The target was U6 snRNA-associated Sm-like protein LSm6: MSLRKQTPSDFLKQIIGRPVVVKLNSGVDYRGVLACLDGYMNIALEQTEEYVNGQLKNKYGDAFIQGNNVLRLCLKKKTKKPTIF

The starting nanobody, numbered sequentially along its chain, was: QVQLVESGGGVVQPGRSLRLSCAASGSVDGIVIMGWYRQAPGKQRELVASIEVGSGKTNYADSVKGRFTISRDNSKNTMYLQMNSLKPEDTAVYYCYAVEYRDDDEDEYSLYKYWGQGTQVTVSS

Predicted structure:
Amino acid sequence: MSLRKQTPSDFLKQIIGRPVVVKLNSGVDYRGVLACLDGYMNIALEQTEEYVNGQLKNKYGDAFIQGNNVLRLCLKKKTKKPTIF
Amino acid sequence: QVQLVESGGGVVQPGRSLRLSCAASGSVDGIVIMGWYRQAPGKQRELVASIEVGSGKTNYADSVKGRFTISRDNSKNTMYLQMNSLKPEDTAVYYCYAVEYRDDDEDEYSLYKYWGQGTQVTVSS
């Protein structure tokens, strides 16, 4: 159990530049690097990949996702697990 | 899980004011952003105003700047939209929304977006 917990305001500032998954109300997922997030939950992504049913369907460079279409945004917690080759 | 309930909508004449309220309940401690969208008949929902809970930073659509003010009462988990100098173009269903930060998953942090049921605002002579 982590004894250190991010405050909600601290989280918003720290996630720019991190890889995220944006899940839309439609069921489509976009994976990319978070470039911008505003108070309406509009999202700008870089290096964007579109997934449907767990399958990569398209690649885009920069993408803009309107906040009214967003169900949730996910960010993987950092771990120190070693890479095994 | 966050529930949002709007109130304060109604029918008013141009130039008058209304104050909308949005009461949040449920897992409210994680709310990081609250705000308003509106939707006129036959149009997509459009941005109106937002407020960041921690910082108090506000944003407004250009069409409402100087006329609408968003505010929040932290002790009641209630957000308000003061709408002054109302115009017929402001006629819409107004939806409250909230964004919740969650840190209860072993592998992920998440931002969830929730919507209220909407409250009708009609501005007509």
């Amino acid at each position: 159990m982590s004894l250190r917990k991010q405050t909600p305001s601290d989280f918003l500032k720290q996630i720019i530049g991190r890889p995220v998954v944006v899940k839309l109300n439609s069921g489509v997922d976009y994976r990319g690097v978070l470039a911008c997030l505003d108070g309406y939950m509009n999202i700008a992504l870089e290096q964007t990949e579109e997934y449907v049913n767990g399958q990569l369907k398209n690649k885009y460079g920069d993408a803009f996702i309107q906040g009214n279409n967003v169900l949730r945004l996910c960010l993987k917690k950092k771990t120190k697990k070693p890479t095994i080759f | 899980q966050v529930q949002l309930v709007e109130s304060g909508g109604g029918v008013v004449q141009p130039g008058r004011s209304l104050r909308l309220s949005c009461a949040a309940s449920g897992s409210v401690d994680g709310i990081v952003i609250m705000g308003w969208y509106r939707q006129a008949p036959g149009k997509q929902r459009e941005l109106v105003a937002s407020i960041e809970v921690g910082s108090g930073k506000t944003n407004y659509a250009d069409s409402v700047k100087g006329r609408f003010t968003i505010s929040r009462d932290n002790s009641k988990n209630t957000m308000y939209l003061q709408m002054n100098s109302l115009k017929p173009e402001d006629t819409a269903v107004y939806y409250c929304y909230a964004v919740e930060y969650r840190d209860d998953d072993e592998d992920e942090y998440s931002l969830y977006k929730y919507w209220g049921q909407g409250t009708q605002v009609t501005v007509s002579s």

All structures here were modelled, and every gain, loss or tie in binding was computed rather than measured.

## Trial 1: I33K and K113I

Together, I33K and K113I were predicted to diminish binding greatly, and no reliable pose emerged. In the starting design, I33 in CDR1 lay against target L12 and G39. K113 in CDR3 touched target M41 and hydrogen bonded to the backbone of Y40, G67 and L71. A charge beside L12 or a branched side chain at 113 could have been responsible, but the two could not be separated.

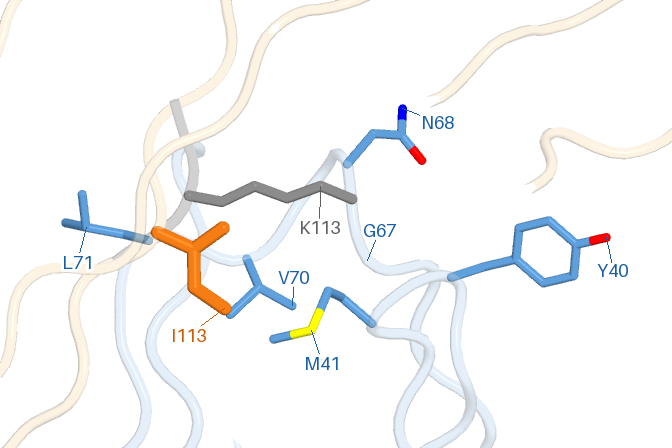
K113I near target Y40, M41, G67 and L71, with the old side chain gray, the new one orange and target residues blue. The close-ups each come from a single predicted structure, whose polar contacts are dashed; the text counts only contacts that most of the models share.

## Trial 2: S50V and L111K

With S50V and L111K, computed binding fell sharply, and the complex could not be modelled with confidence. S50 in CDR2 had rested on target G39 and Y40, while L111 in CDR3 had sat among target F11, L12, M41 and L73. Burying lysine in such an oily patch would normally be costly, though the bulkier valine may also have contributed.

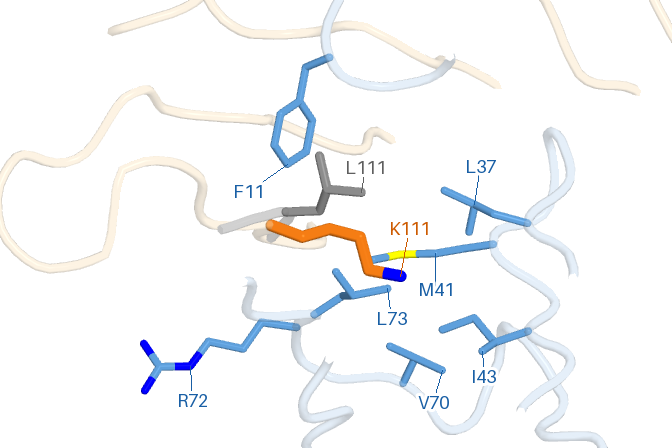
L111K laid onto the earlier design's pose, near target F11, M41 and L73.

## Trial 3: Y101E

The Y101E variant was expected to be a weaker binder. This CDR3 position still touched target F11, and binder S110 gained contact with target R72, but binder V32 lost target L12. Glutamate was probably a poorer partner for a phenylalanine ring than tyrosine had been.

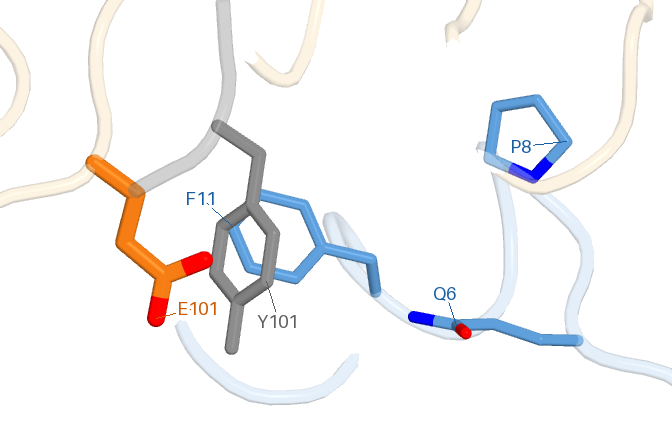
Y101E beside target Q6, P8 and F11.

## Trial 4: L111T and Y112K

Combining L111T with Y112K sent computed binding far down, leaving no trustworthy pose. Threonine offered less hydrophobic surface than leucine to the target patch around F11. Y112 had both packed against and hydrogen bonded to target R72, so lysine there risked charge repulsion. Either substitution could explain the loss.

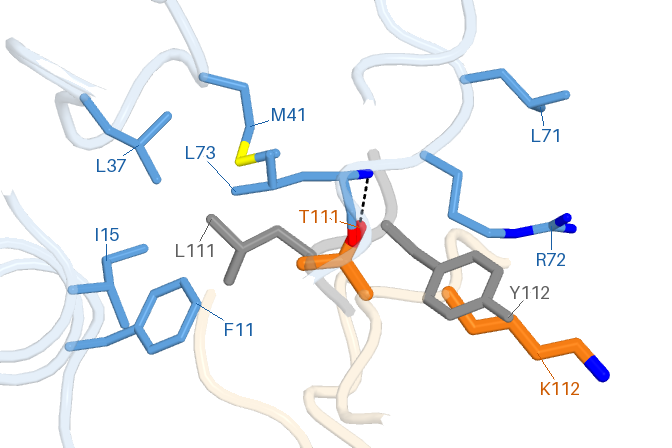
L111T and Y112K near target F11, M41, R72 and L73.

## Trial 5: Y109E

Y109E left predicted binding about the same. Like tyrosine, glutamate at this CDR3 position lay against target F11, L75 and K77 and kept the main-chain hydrogen bond with L75, although binder L111 lost its packing on target L73. The ring was apparently dispensable here. The starting design remained the running best.

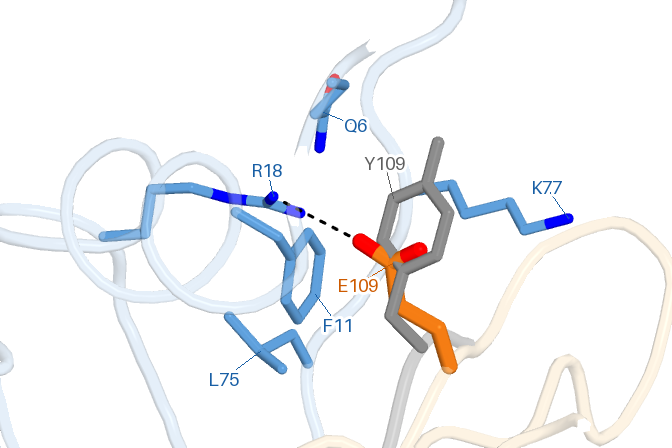
Y109E near target F11, L75 and K77.

## Trial 6: S50R and D103G

The design carrying S50R and D103G was expected to be a much weaker binder, and its placement on the target was uncertain. Arginine may have crowded the spot where the small serine met target G39 and Y40. Glycine removed the carboxylate through which D103, in CDR3, had formed a salt bridge with target K77. Neither effect was isolated.

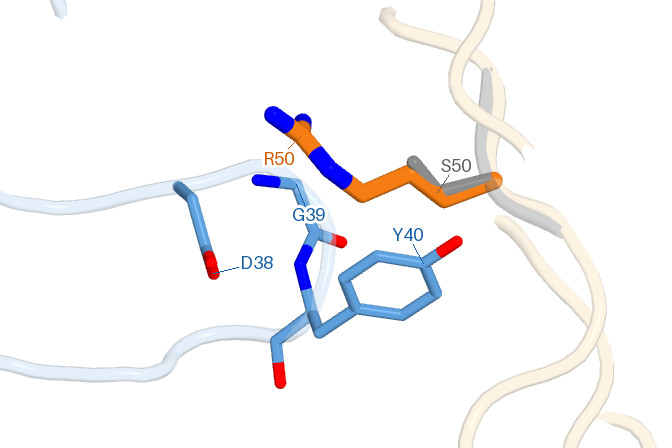
S50R laid onto the earlier design's pose, beside target D38, G39 and Y40.

## Trial 7: L111I

L111I alone was predicted to diminish binding severely. Isoleucine retained contact with target F11, M41 and L73, including the backbone bond to L73, but no longer reached L12. Binder K113 also lost its backbone bond with target L71. Leucine and isoleucine differ only in where they branch, which suggested that this site needed a particular shape as well as hydrophobicity.

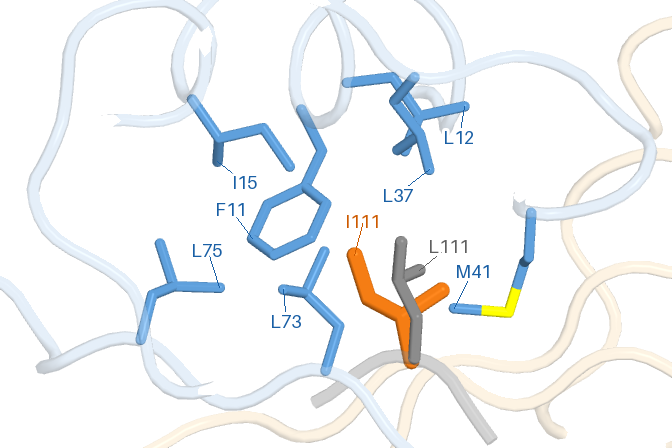
L111I among target F11, L12, M41 and L73.

## Trial 8: D103L

Computed binding went down with D103L. The salt bridge to target K77 disappeared, and leucine only grazed that lysine. Binder D105 also lost its hydrogen bond to K77, and binder K113 lost its bonds to the backbone of target Y40 and L71. The charge pair may therefore have helped hold a longer stretch of CDR3 in place.

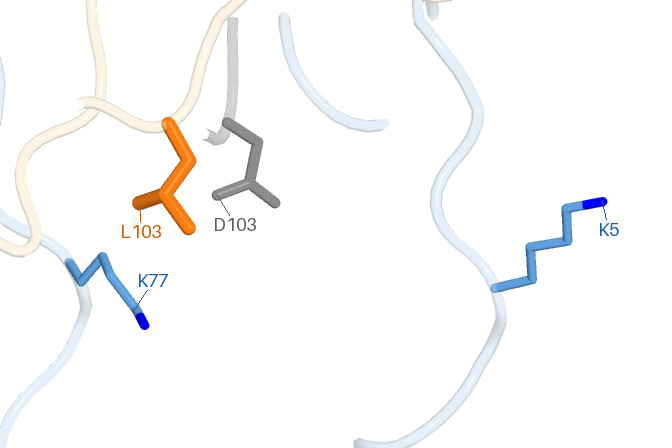
D103L near target K5 and K77.

## Trial 9: V32N and N59Y

V32N and N59Y gave a large drop in computed binding, with no dependable model of the complex. V32 in CDR1 had covered target P8 and L12, nonpolar partners poorly suited to asparagine. N59 in CDR2 had packed against target Y40 and bonded to it through its own backbone, so a large ring there might have been disruptive too.

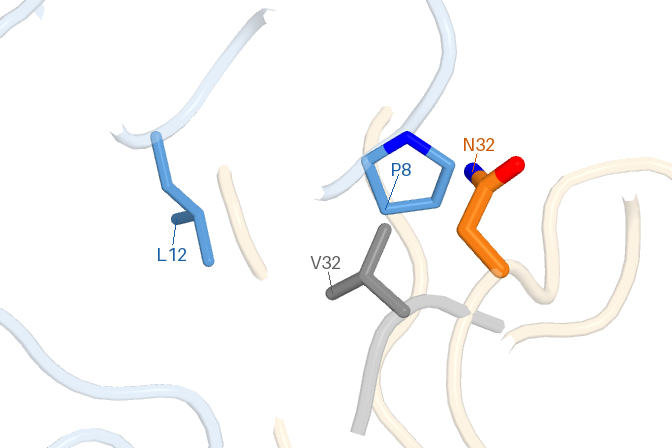
V32N beside target P8 and L12.

## Trial 10: S55G

S55G was predicted to make essentially no difference to binding. This CDR2 serine had only brushed target S9, and glycine made no consistent contact, so there was probably little to lose. The substitution was not kept.

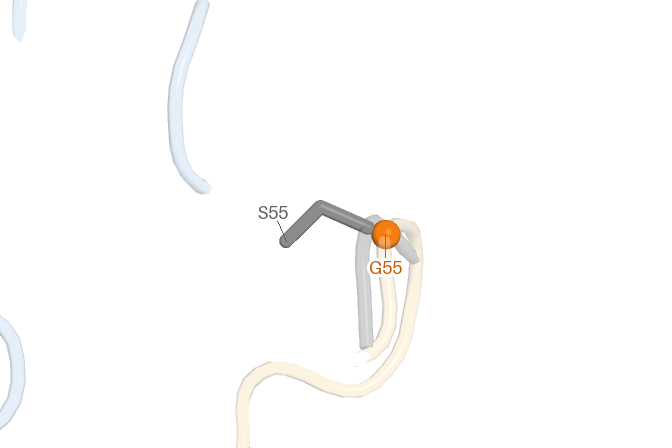
S55G with the old binder laid onto the new pose and no target residue close enough to draw.

## Trial 11: K113M

K113M was predicted to boost binding greatly. Methionine gave up lysine's hydrogen bonds to the backbone of target Y40 and G67, but packed against M41 and G67 and preserved the main-chain bond with L71. Those lost bonds may never have repaid the cost of stripping water from a charged group. Methionine offered a similarly long, unbranched side chain without that cost. This design became the running best.

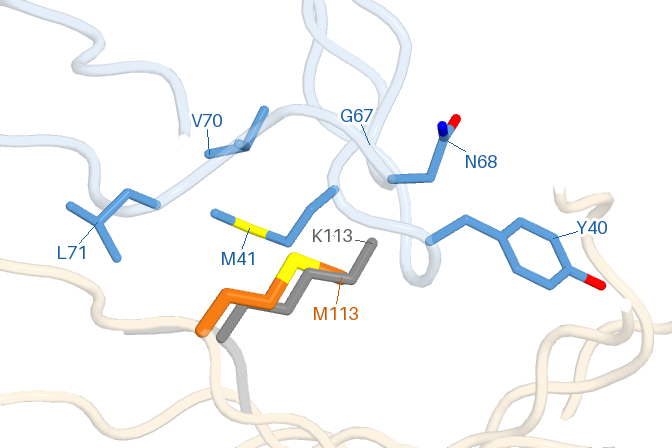
K113M near target Y40, M41, G67 and L71.

## Trial 12: V99W and L111Y

Adding V99W and L111Y produced what was expected to be a far weaker binder than the running best. Tryptophan at CDR3 position 99 still touched target M41, while Y111 kept F11 and traded L12 and M41 for L73. Binder I33 and S50 lost contact with target G39, and framework Y37 stopped packing on target Y40. One or both larger rings may have pushed the surfaces apart.

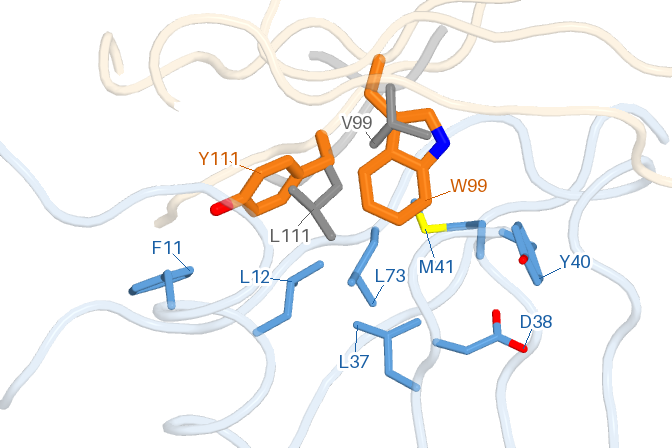
L111Y and V99W near target F11, L12, M41 and L73.

## Trial 13: D107R and S110N

Computed binding held roughly steady with D107R and S110N, both in CDR3. Position 107 bonded to target K77 from backbone to backbone, and that bond survived the charge reversal. N110 settled against target C74, which serine had hardly reached, and binder E108 also gained contact with C74. The extra packing brought no clear predicted benefit, and neither substitution was kept.

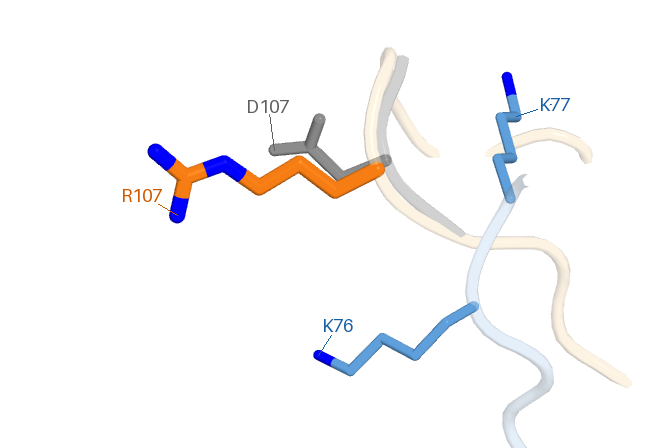
D107R near target K76 and K77.

## Trial 14: E100V and M113K

The pairing of E100V and M113K was predicted to diminish binding sharply. CDR3 position 100 had no consistent target contact before or after. The restored lysine bonded to the backbone of target Y40 but lacked methionine's contacts with G67 and L71. Binder L111 lost target M41, while binder Y37 and W115 lost interactions with target N68. Given trial 11, lysine was the likelier cause, though an indirect effect of valine remained possible.

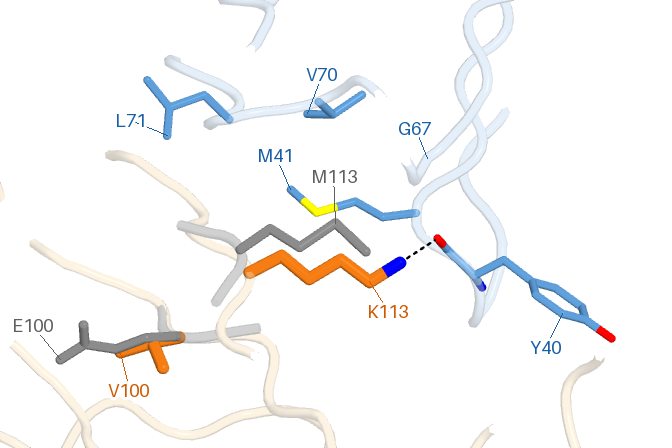
M113K and E100V, with target Y40, M41, G67 and L71.

## Trial 15: D107E

D107E was expected to bind about as well as the running best and was not adopted. The main-chain bond with target K77 persisted. With aspartate, glutamate and arginine all tolerated, position 107 seemed to contribute mainly through its backbone.

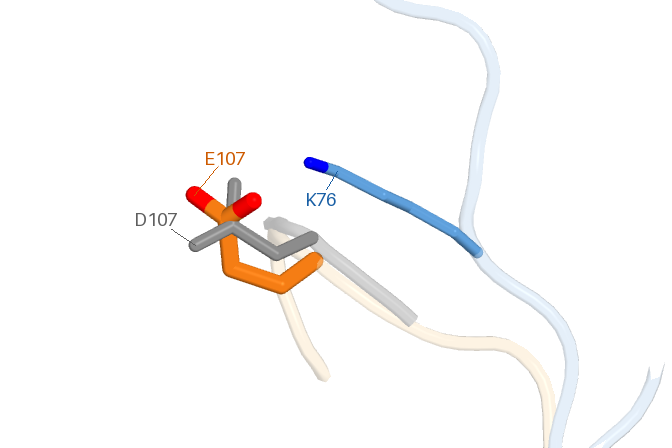
D107E beside target K76.

## Trial 16: Y109A and M113R

With Y109A and M113R, computed binding went down. Alanine kept the backbone bond with target L75 but lost the packing on F11, L75 and K77. Arginine hydrogen bonded to the backbone of target Y40 and G67, much as lysine had, and packed on M41 and L71. Binder S110 gained target R72, while binder S50 lost target G39. Both the shortened side chain and the renewed charge were plausible causes.

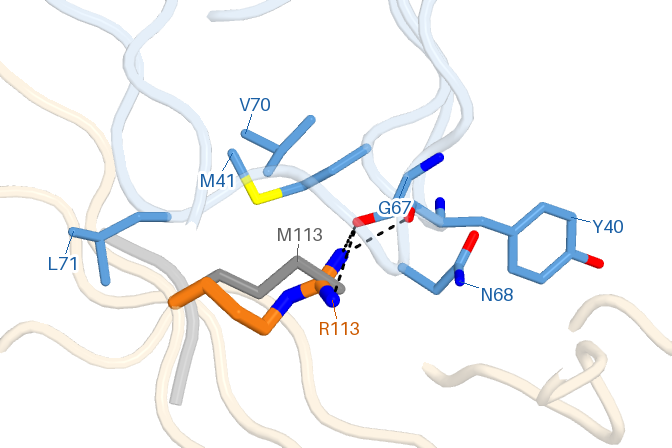
M113R near target Y40, M41, G67 and L71.

## Trial 17: S50I and Y109K

The S50I and Y109K variant was expected to be a considerably weaker binder. Isoleucine still touched target G39 and Y40, but hydrogen bonds from binder Y60 to target Y40 and from binder Y37 to target N68 vanished. K109 kept target F11 and L75 but lost K77, and binder D103 lost its salt bridge to that same lysine. Binder M113 did gain target V70. Crowding at 50, repulsion between K109 and target K77, or both could account for the result.

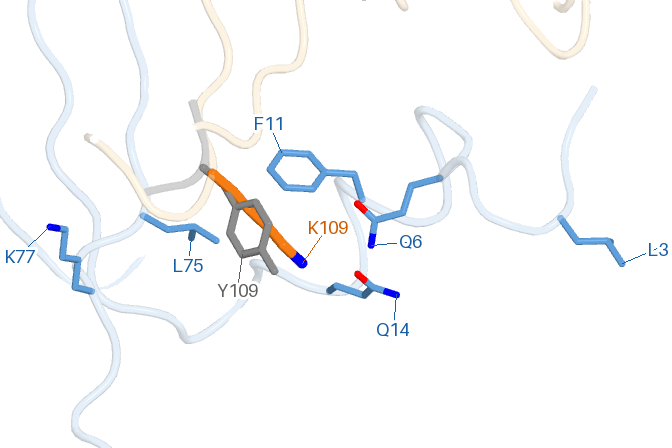
Y109K near target F11, L75 and K77.

## Trial 18: I33T

Predicted binding barely moved with I33T. The smaller, more polar threonine stayed against target G39 but lost L12, so isoleucine's contact with L12 had apparently contributed little. The K113M design remained the running best.

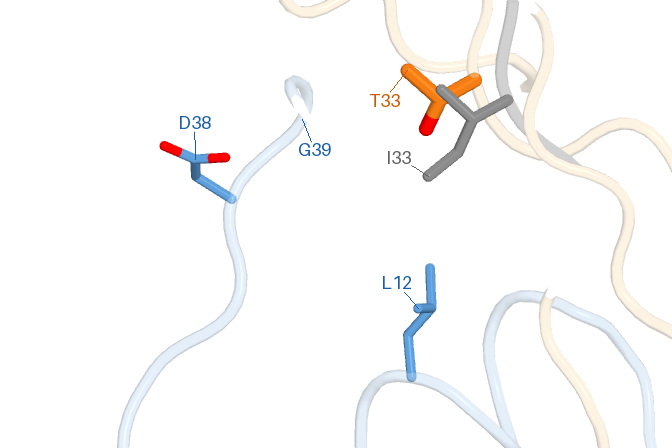
I33T beside target L12, D38 and G39.

## Trial 19: I33F and Y109E

I33F and Y109E together were predicted to boost binding, and both were kept. Phenylalanine retained target L12 and G39 and extended to D38. E109 packed on target F11 and K77 and held its backbone bond with L75, though it no longer packed against that residue. Target Y40 gained a hydrogen bond from binder N59 and packing from binder Y97. Y109E had been neutral in trial 5, hinting that the broader ring at 33 helped, but I33F was never tried alone and the background had since changed.

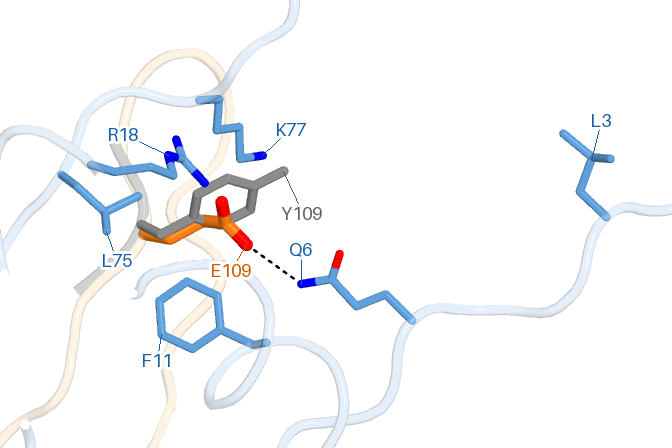
Y109E near target F11, L75 and K77.

## The overall best design

The best design carried I33F, Y109E and K113M. It had a confidently modelled interface and was expected to be a much stronger binder than the start.

Its sequence was: QVQLVESGGGVVQPGRSLRLSCAASGSVDGIVFMGWYRQAPGKQRELVASIEVGSGKTNYADSVKGRFTISRDNSKNTMYLQMNSLKPEDTAVYYCYAVEYRDDDEDEESLYMYWGQGTQVTVSS

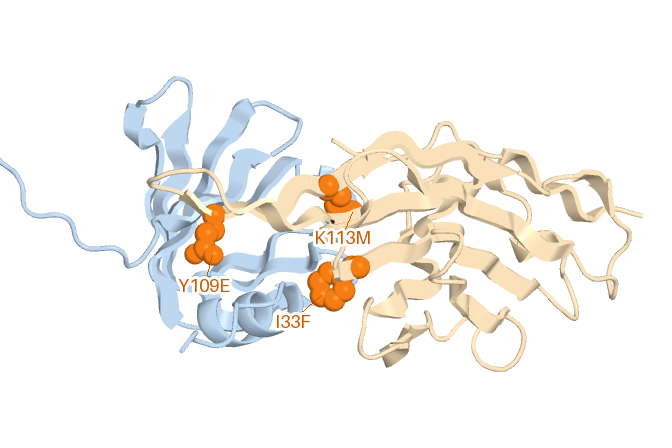
The whole final complex, with the target pale blue, the binder pale orange and the side chains that differ from the start as orange spheres.

## What the predictions favored

Above all, the predictions favored well-fitted, uncharged side chains against the target's hydrophobic surface at F11, L12 and M41. Binder position 111 called for leucine: even isoleucine was strongly disfavored, and every design with lysine, threonine or tyrosine there fared badly. Position 113 did best with methionine, the only single substitution that improved computed binding. Lysine's extra hydrogen bonds did not make up for its apparent drawbacks.

Along the target's edge, CDR3 residues 107, 109, 111 and 113 formed backbone bonds with target K77, L75, L73 and L71, respectively. The side chain at 107 could vary, and 109 accepted tyrosine or glutamate, whereas alanine and lysine there appeared only in paired substitutions that lowered computed binding. The models preferred an acidic D103 facing target K77 and an aromatic Y101 against target F11. Binder Y112 against target R72 and V32 against P8 and L12 also looked worth preserving, on less direct evidence.

Around target G39 and Y40, the best design used F33, Y37, L47, S50, N59 and Y97. Position 33 tolerated threonine and may have benefited from an aromatic ring, while every design that enlarged S50 did poorly, always alongside another substitution. Overall, the predictions argued against burying charge in the hydrophobic patch, adding bulk at 50, 99 or 111, and disturbing the CDR3 backbone bonds or the salt bridge to target K77.